Side-chain replacements in a nanobody against a Nocardia VOC domain-containing protein

The target is a VOC domain-containing protein from Nocardia, possibly a single domain of it: MTTKPGDPVWVDLFTSDPEGAVAFYGGLFGWTADRAEEFGGYLTFRKDGKAVAGGMGKTEADADAPDQWTIYLSAADARATAAAAATHGGTVVVPAIDVGDLGTMVVLGDPGGAGVGVWQAGTFPGIETSAMVEGGRWRDHAGAPSWFELHTTEYEKALAFYRDVFGWADTFEMPGAPDFRYTTIHSTSPMLGGVMDAAVVDPAQRMSGWTVYSGAEDVDATVAKAVDLGGRVLHPAEDSPYGRMAVLADPTGARFCVGGDVPGS

The starting nanobody, numbered sequentially, is: QLQLVESGGGLVQPGGSLRLSCEASGFPVSMFIIGWYRQAPGKQRELVAFIPPSWLTAYADSVKGRFTISRDNAKNTVYLQMNSLRPEDTAIYYCAAWEVYDRDYDEYWGKGTPVTVSS

All structures and binding effects here are computed estimates, presumably reasonable but never measured.

The first trial is P28->R/P53->T. In the binder's CDR1, P28 makes no lasting contact, while P53 in CDR2 rests on target S240. The pair is predicted to stabilize the complex. R28 grazes target V262 and P263, T53 lies free, and binder M31 settles on target P241 and V262. Removing prolines may let the loops adjust, although binder S54 loses its hydrogen bonds to target E238. This variant becomes the parent sequence, on which further replacements are made and judged.

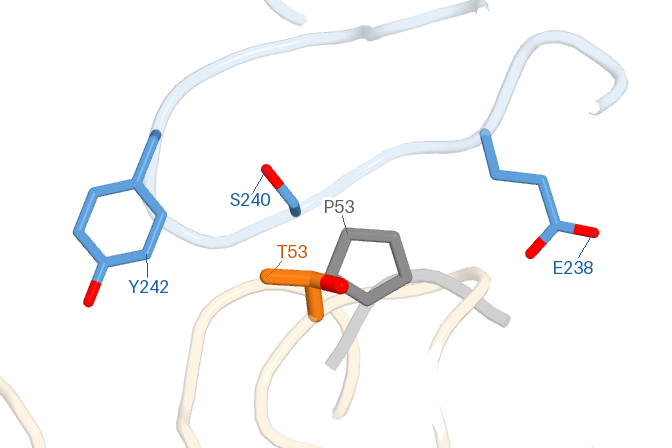
P53->T near target E238, S240 and Y242, with the old side chain gray, the new orange and target residues blue. Throughout, dashed lines are the polar contacts of just the one model drawn; the text goes by what most predictions agree on, which may be fewer bonds.

F50->H/Y101->D changes a CDR2 ring lying against target D179 and F180, and a CDR3 tyrosine brushing target M174. The predicted consequence for complex formation is a large loss. No reliable pose emerges, so contacts cannot explain it.

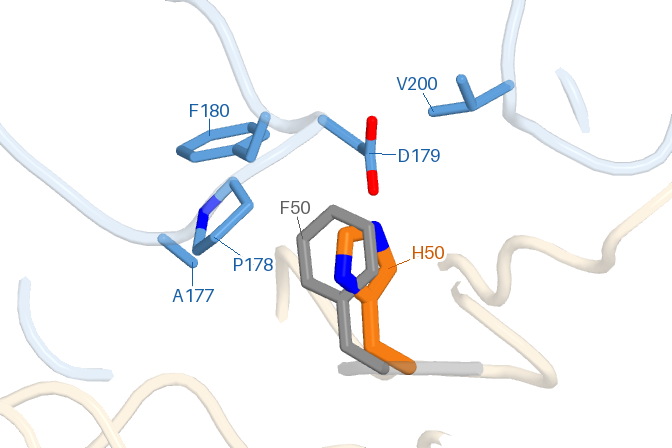
F50->H near target A177, P178, D179, F180 and V200.

W55->H/W98->L/D102->I replaces a CDR2 tryptophan on target H235, M245 and V247, a CDR3 tryptophan on target G176 to P178, and a CDR3 acid near target E134. In sum, it is a predicted setback. Of those partners, H55 keeps only H235 and L98 only A177. The lost packing probably outweighs any relief of charge repulsion by I102.

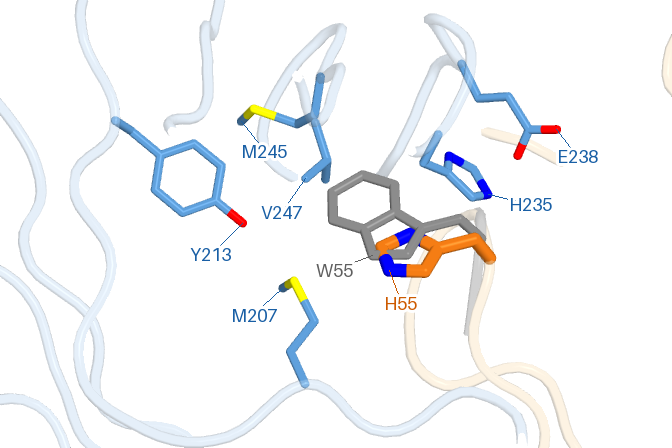
W55->H near target H235, M245 and V247.

In R28->A/F50->D, the arginine had been grazing target V262 and P263, and the phenylalanine covering target D179 and F180. Modelled engagement with the target fades. A28 makes no stable contact, D50 sits near the likewise negative D179, and binder framework Y37 loses its hydrogen bond to that residue. Charge repulsion plausibly contributes.

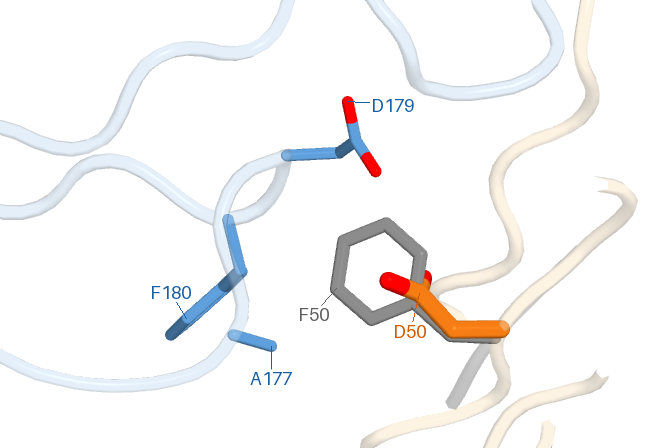
F50->D near target A177, D179 and F180.

P52->I/Y101->R alters a CDR2 proline against target F180 and the tyrosine at the edge of target M174. The prediction is a better binder, which becomes the parent sequence. Both positions keep their partners, while binder S54 gains hydrogen bonds to target Q205 and E238. CDR2 may seat better, but neither replacement is tested alone.

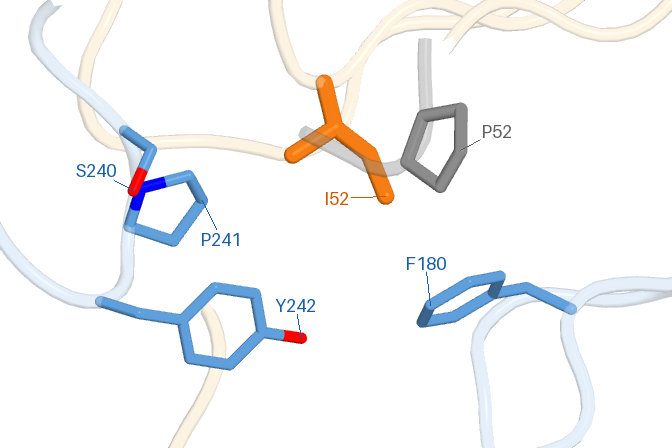
P52->I near target F180, P241 and Y242.

I33->L/T53->S/V100->I involves one residue from each CDR, touching target F180, E238 and the P241–Y242 pair, respectively. This variant is expected to bind less avidly than the parent sequence. L33 and S53 keep their partners, but I100 leaves P241 and only skims target P175, G176 and Y242, suggesting that its extra bulk fits poorly.

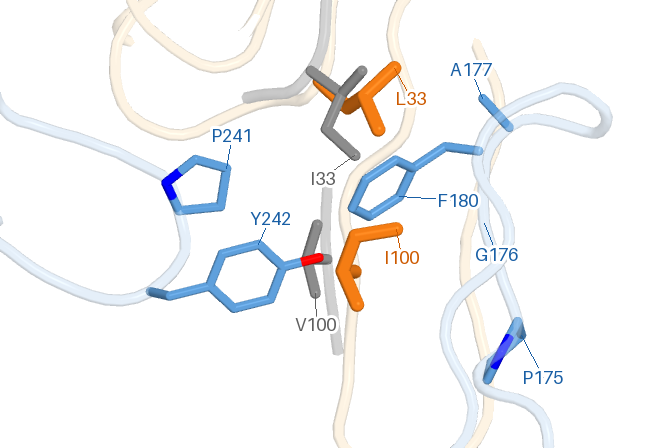
I33->L/V100->I near target P175, F180, P241 and Y242.

S30->I/R103->K changes a CDR1 serine lightly touching target D239 to P241, and a CDR3 arginine that forms a salt bridge with target E134 and contacts F172 and S187. The computed outcome is a less stable complex. I30 leans on D239, and K103 keeps F172 and S187 but loses the salt bridge, perhaps because lysine lacks arginine's reach.

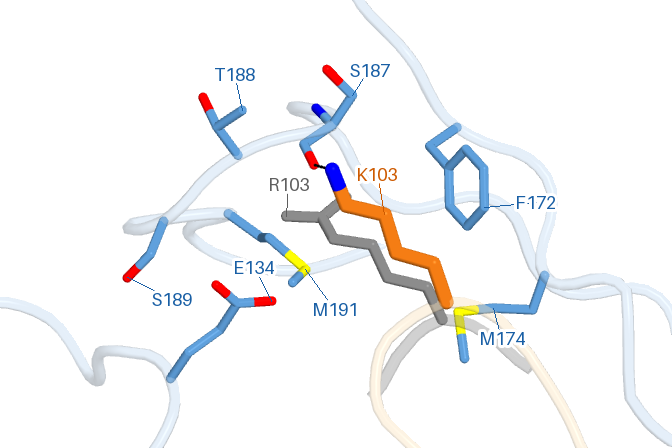
R103->K near target E134, F172 and S187.

M31->L/T53->P/W98->G replaces residues resting on target V262, E238 and A177, respectively. For complex formation, the prediction is a loss. L31 and P53 hold those contacts, but G98 has no side chain to offer, and binder framework L47 leaves target D179. The missing ring and the restored proline could both contribute.

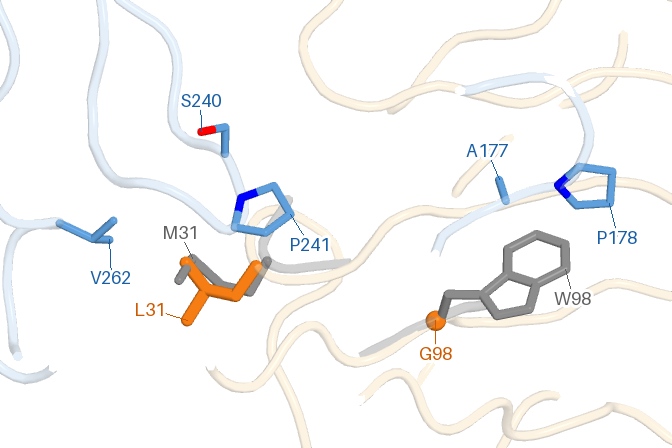
M31->L/W98->G near target A177, P178 and V262.

In I52->V/D102->E, the outgoing isoleucine meets target F180 and the aspartate lies against target E134. Overall, the change is predicted to be neutral. V52 shifts to target Y242 while binder L56 takes up F180, which may compensate. E102 hydrogen-bonds to the backbone of target G135 but stays near E134.

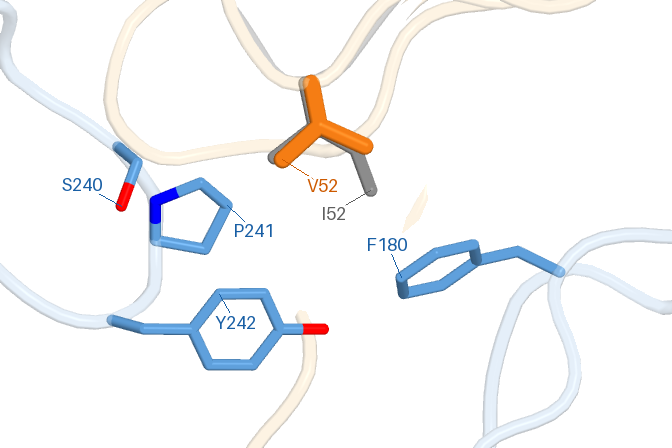
I52->V near target F180, P241 and Y242.

M31->L/I34->T changes two CDR1 residues, the first on target V262 and the second without a regular target partner. Modelled engagement remains steady. The contacts persist, so leucine seems an adequate hydrophobic substitute for methionine.

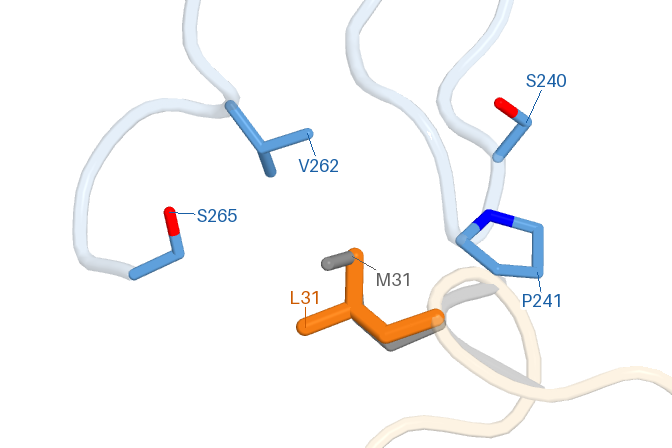
M31->L near target P241 and V262.

T53->R/V100->I/Y105->F alters the threonine on target E238, the valine on target P241 and Y242, and a CDR3 tyrosine on target P175 and G176. The prediction is a far worse binder. R53 moves to target S240 and M245, I100 again sits loosely, and F105 lacks the hydroxyl that bonded to the G176 backbone. Any of these may contribute.

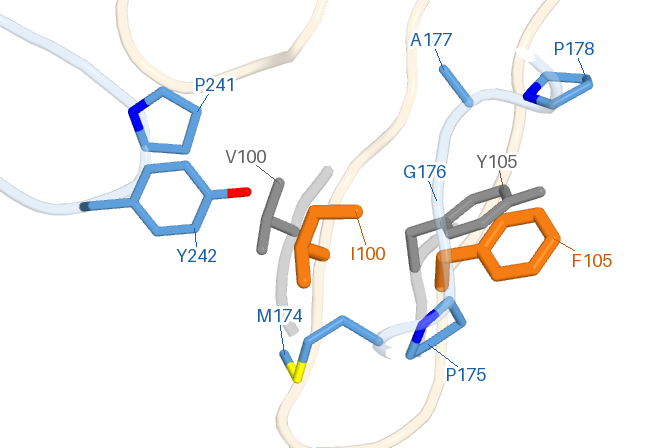
Y105->F/V100->I near target P175, G176, P241 and Y242.

R28->K/S54->R/R103->Y replaces the arginine skimming the target's C-terminal tail, the CDR2 serine bonded to target Q205 and E238, and the arginine paired with target E134. The variant is expected to bind less avidly than the parent sequence. R54 gains a salt bridge to E238, while Y103 trades its salt bridge for a hydrogen bond and added packing. These contacts do not readily explain the decline.

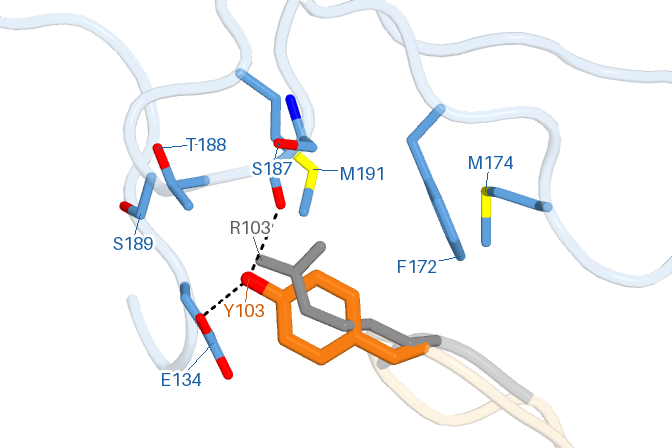
R103->Y near target E134, F172, S187 and M191.

S54->N/D104->Y changes the same serine, bonded to target Q205 and E238, and a CDR3 aspartate against target P175. Computed stability is essentially unchanged. Y104 only brushes P175, but N54 preserves the hydrogen bonds, so either small polar residue appears to serve.

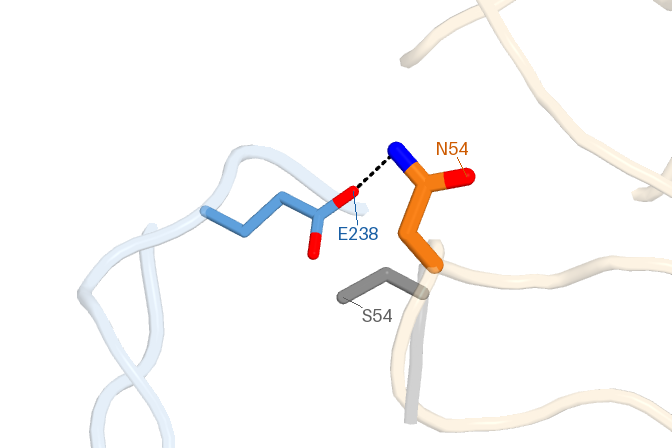
S54->N near target E238.

M31->L/I52->V revisits the residues touching target V262 and F180. It makes no appreciable difference to predicted complex formation. L31 keeps V262, V52 moves to target P241, and binder L56 again covers F180, suggesting that these hydrophobic contacts can be redistributed at little cost.

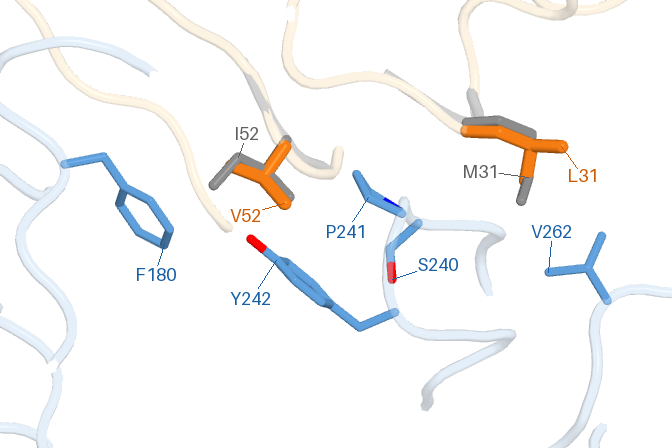
I52->V/M31->L near target F180, P241 and V262.

R28->K/R101->Y/D102->E alters two arginines, in light contact with the target's tail and M174 respectively, and the aspartate beside target E134. Together they are a predicted improvement and give the new parent sequence. K28 lies free, Y101 grazes M174, and E102 hydrogen-bonds to target S189 and rests on target M191. Glutamate's extra length may help, but it brought no gain alongside I52->V, so the accompanying replacements probably matter.

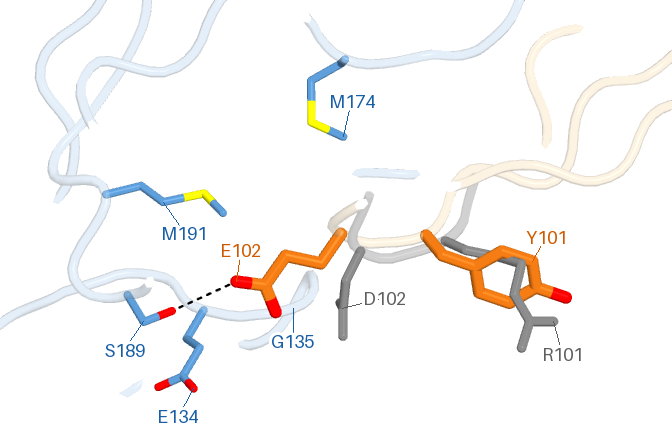
D102->E/R101->Y near target E134, M174, S189 and M191.

In S30->T/A58->R, the serine had been pairing backbone to backbone with target S240, and the CDR2 alanine touching target V200. Modelled engagement fades sharply. T30 rests on target D239 without that backbone bond. R58 still meets V200, but binder F50 loses it, and binder T57 loses its backbone bond to target D202. The bulky arginine may push CDR2 away.

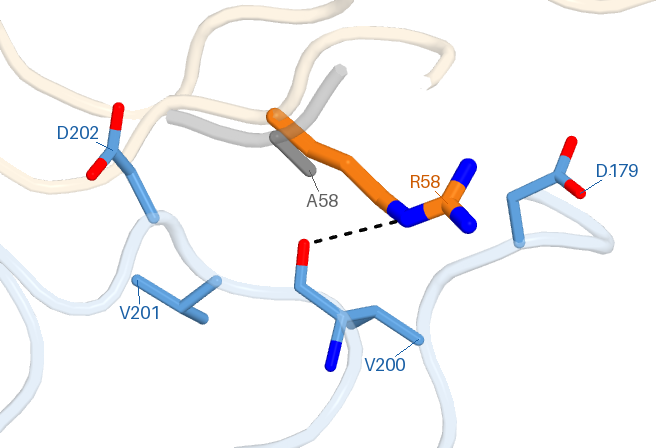
A58->R near target D179, V200, V201 and D202.

W55->L/Y105->R removes the tryptophan that covers target H235, M245 and V247 and bonds to the backbone of target P236, and the tyrosine on target P175 and G176. The prediction is a much worse binder. L55 reaches only target Q205 and H235, R105 finds no lasting partner, and binder T57 again parts from target D202. Both surfaces seem to need a broad ring.

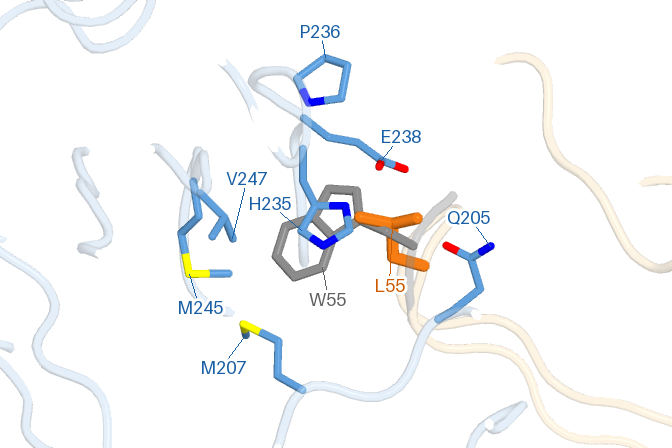
W55->L near target Q205, H235, P236, M245 and V247.

The best design is the R28->K/R101->Y/D102->E variant. It differs from the start by P28->K/P52->I/P53->T/D102->E and is predicted to bind far better, with a confidently modelled interface: QLQLVESGGGLVQPGGSLRLSCEASGFKVSMFIIGWYRQAPGKQRELVAFIITSWLTAYADSVKGRFTISRDNAKNTVYLQMNSLRPEDTAIYYCAAWEVYERDYDEYWGKGTPVTVSS

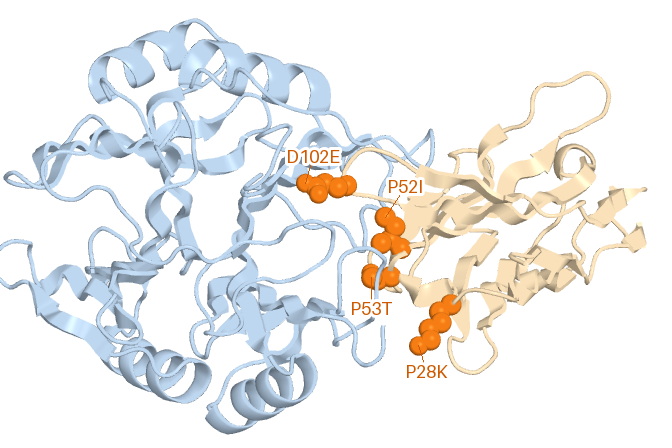
The whole final complex, with the target pale blue, the binder pale orange and side chains that differ from the start as orange spheres.

The predictions favor a binder that lays aromatic side chains on this target: F50 on target F180 and V200, W55 on the target's strand residues H235, M245 and V247, and W98 and Y105 along the target loop from P175 to P178. Polar contacts surround them. A small hydrogen-bonding residue at binder position 54 meets target E238, the T57 and S30 backbones pair with target D202 and S240, and framework Y37 and R71 engage target D179 and E238.

In the binder, the predictions also favor an aliphatic residue at 52, threonine at 53, alanine at 58, valine at 100, arginine at 103 and, alongside K28 and Y101, glutamate at 102. Position 31 accepts methionine or leucine. They argue against shrinking the aromatics, placing an acid beside target D179, adding bulk at binder positions 30, 58 or 100, and keeping prolines at 28, 52 and 53. Because every trial combines replacements, each of these single-position preferences remains an inference.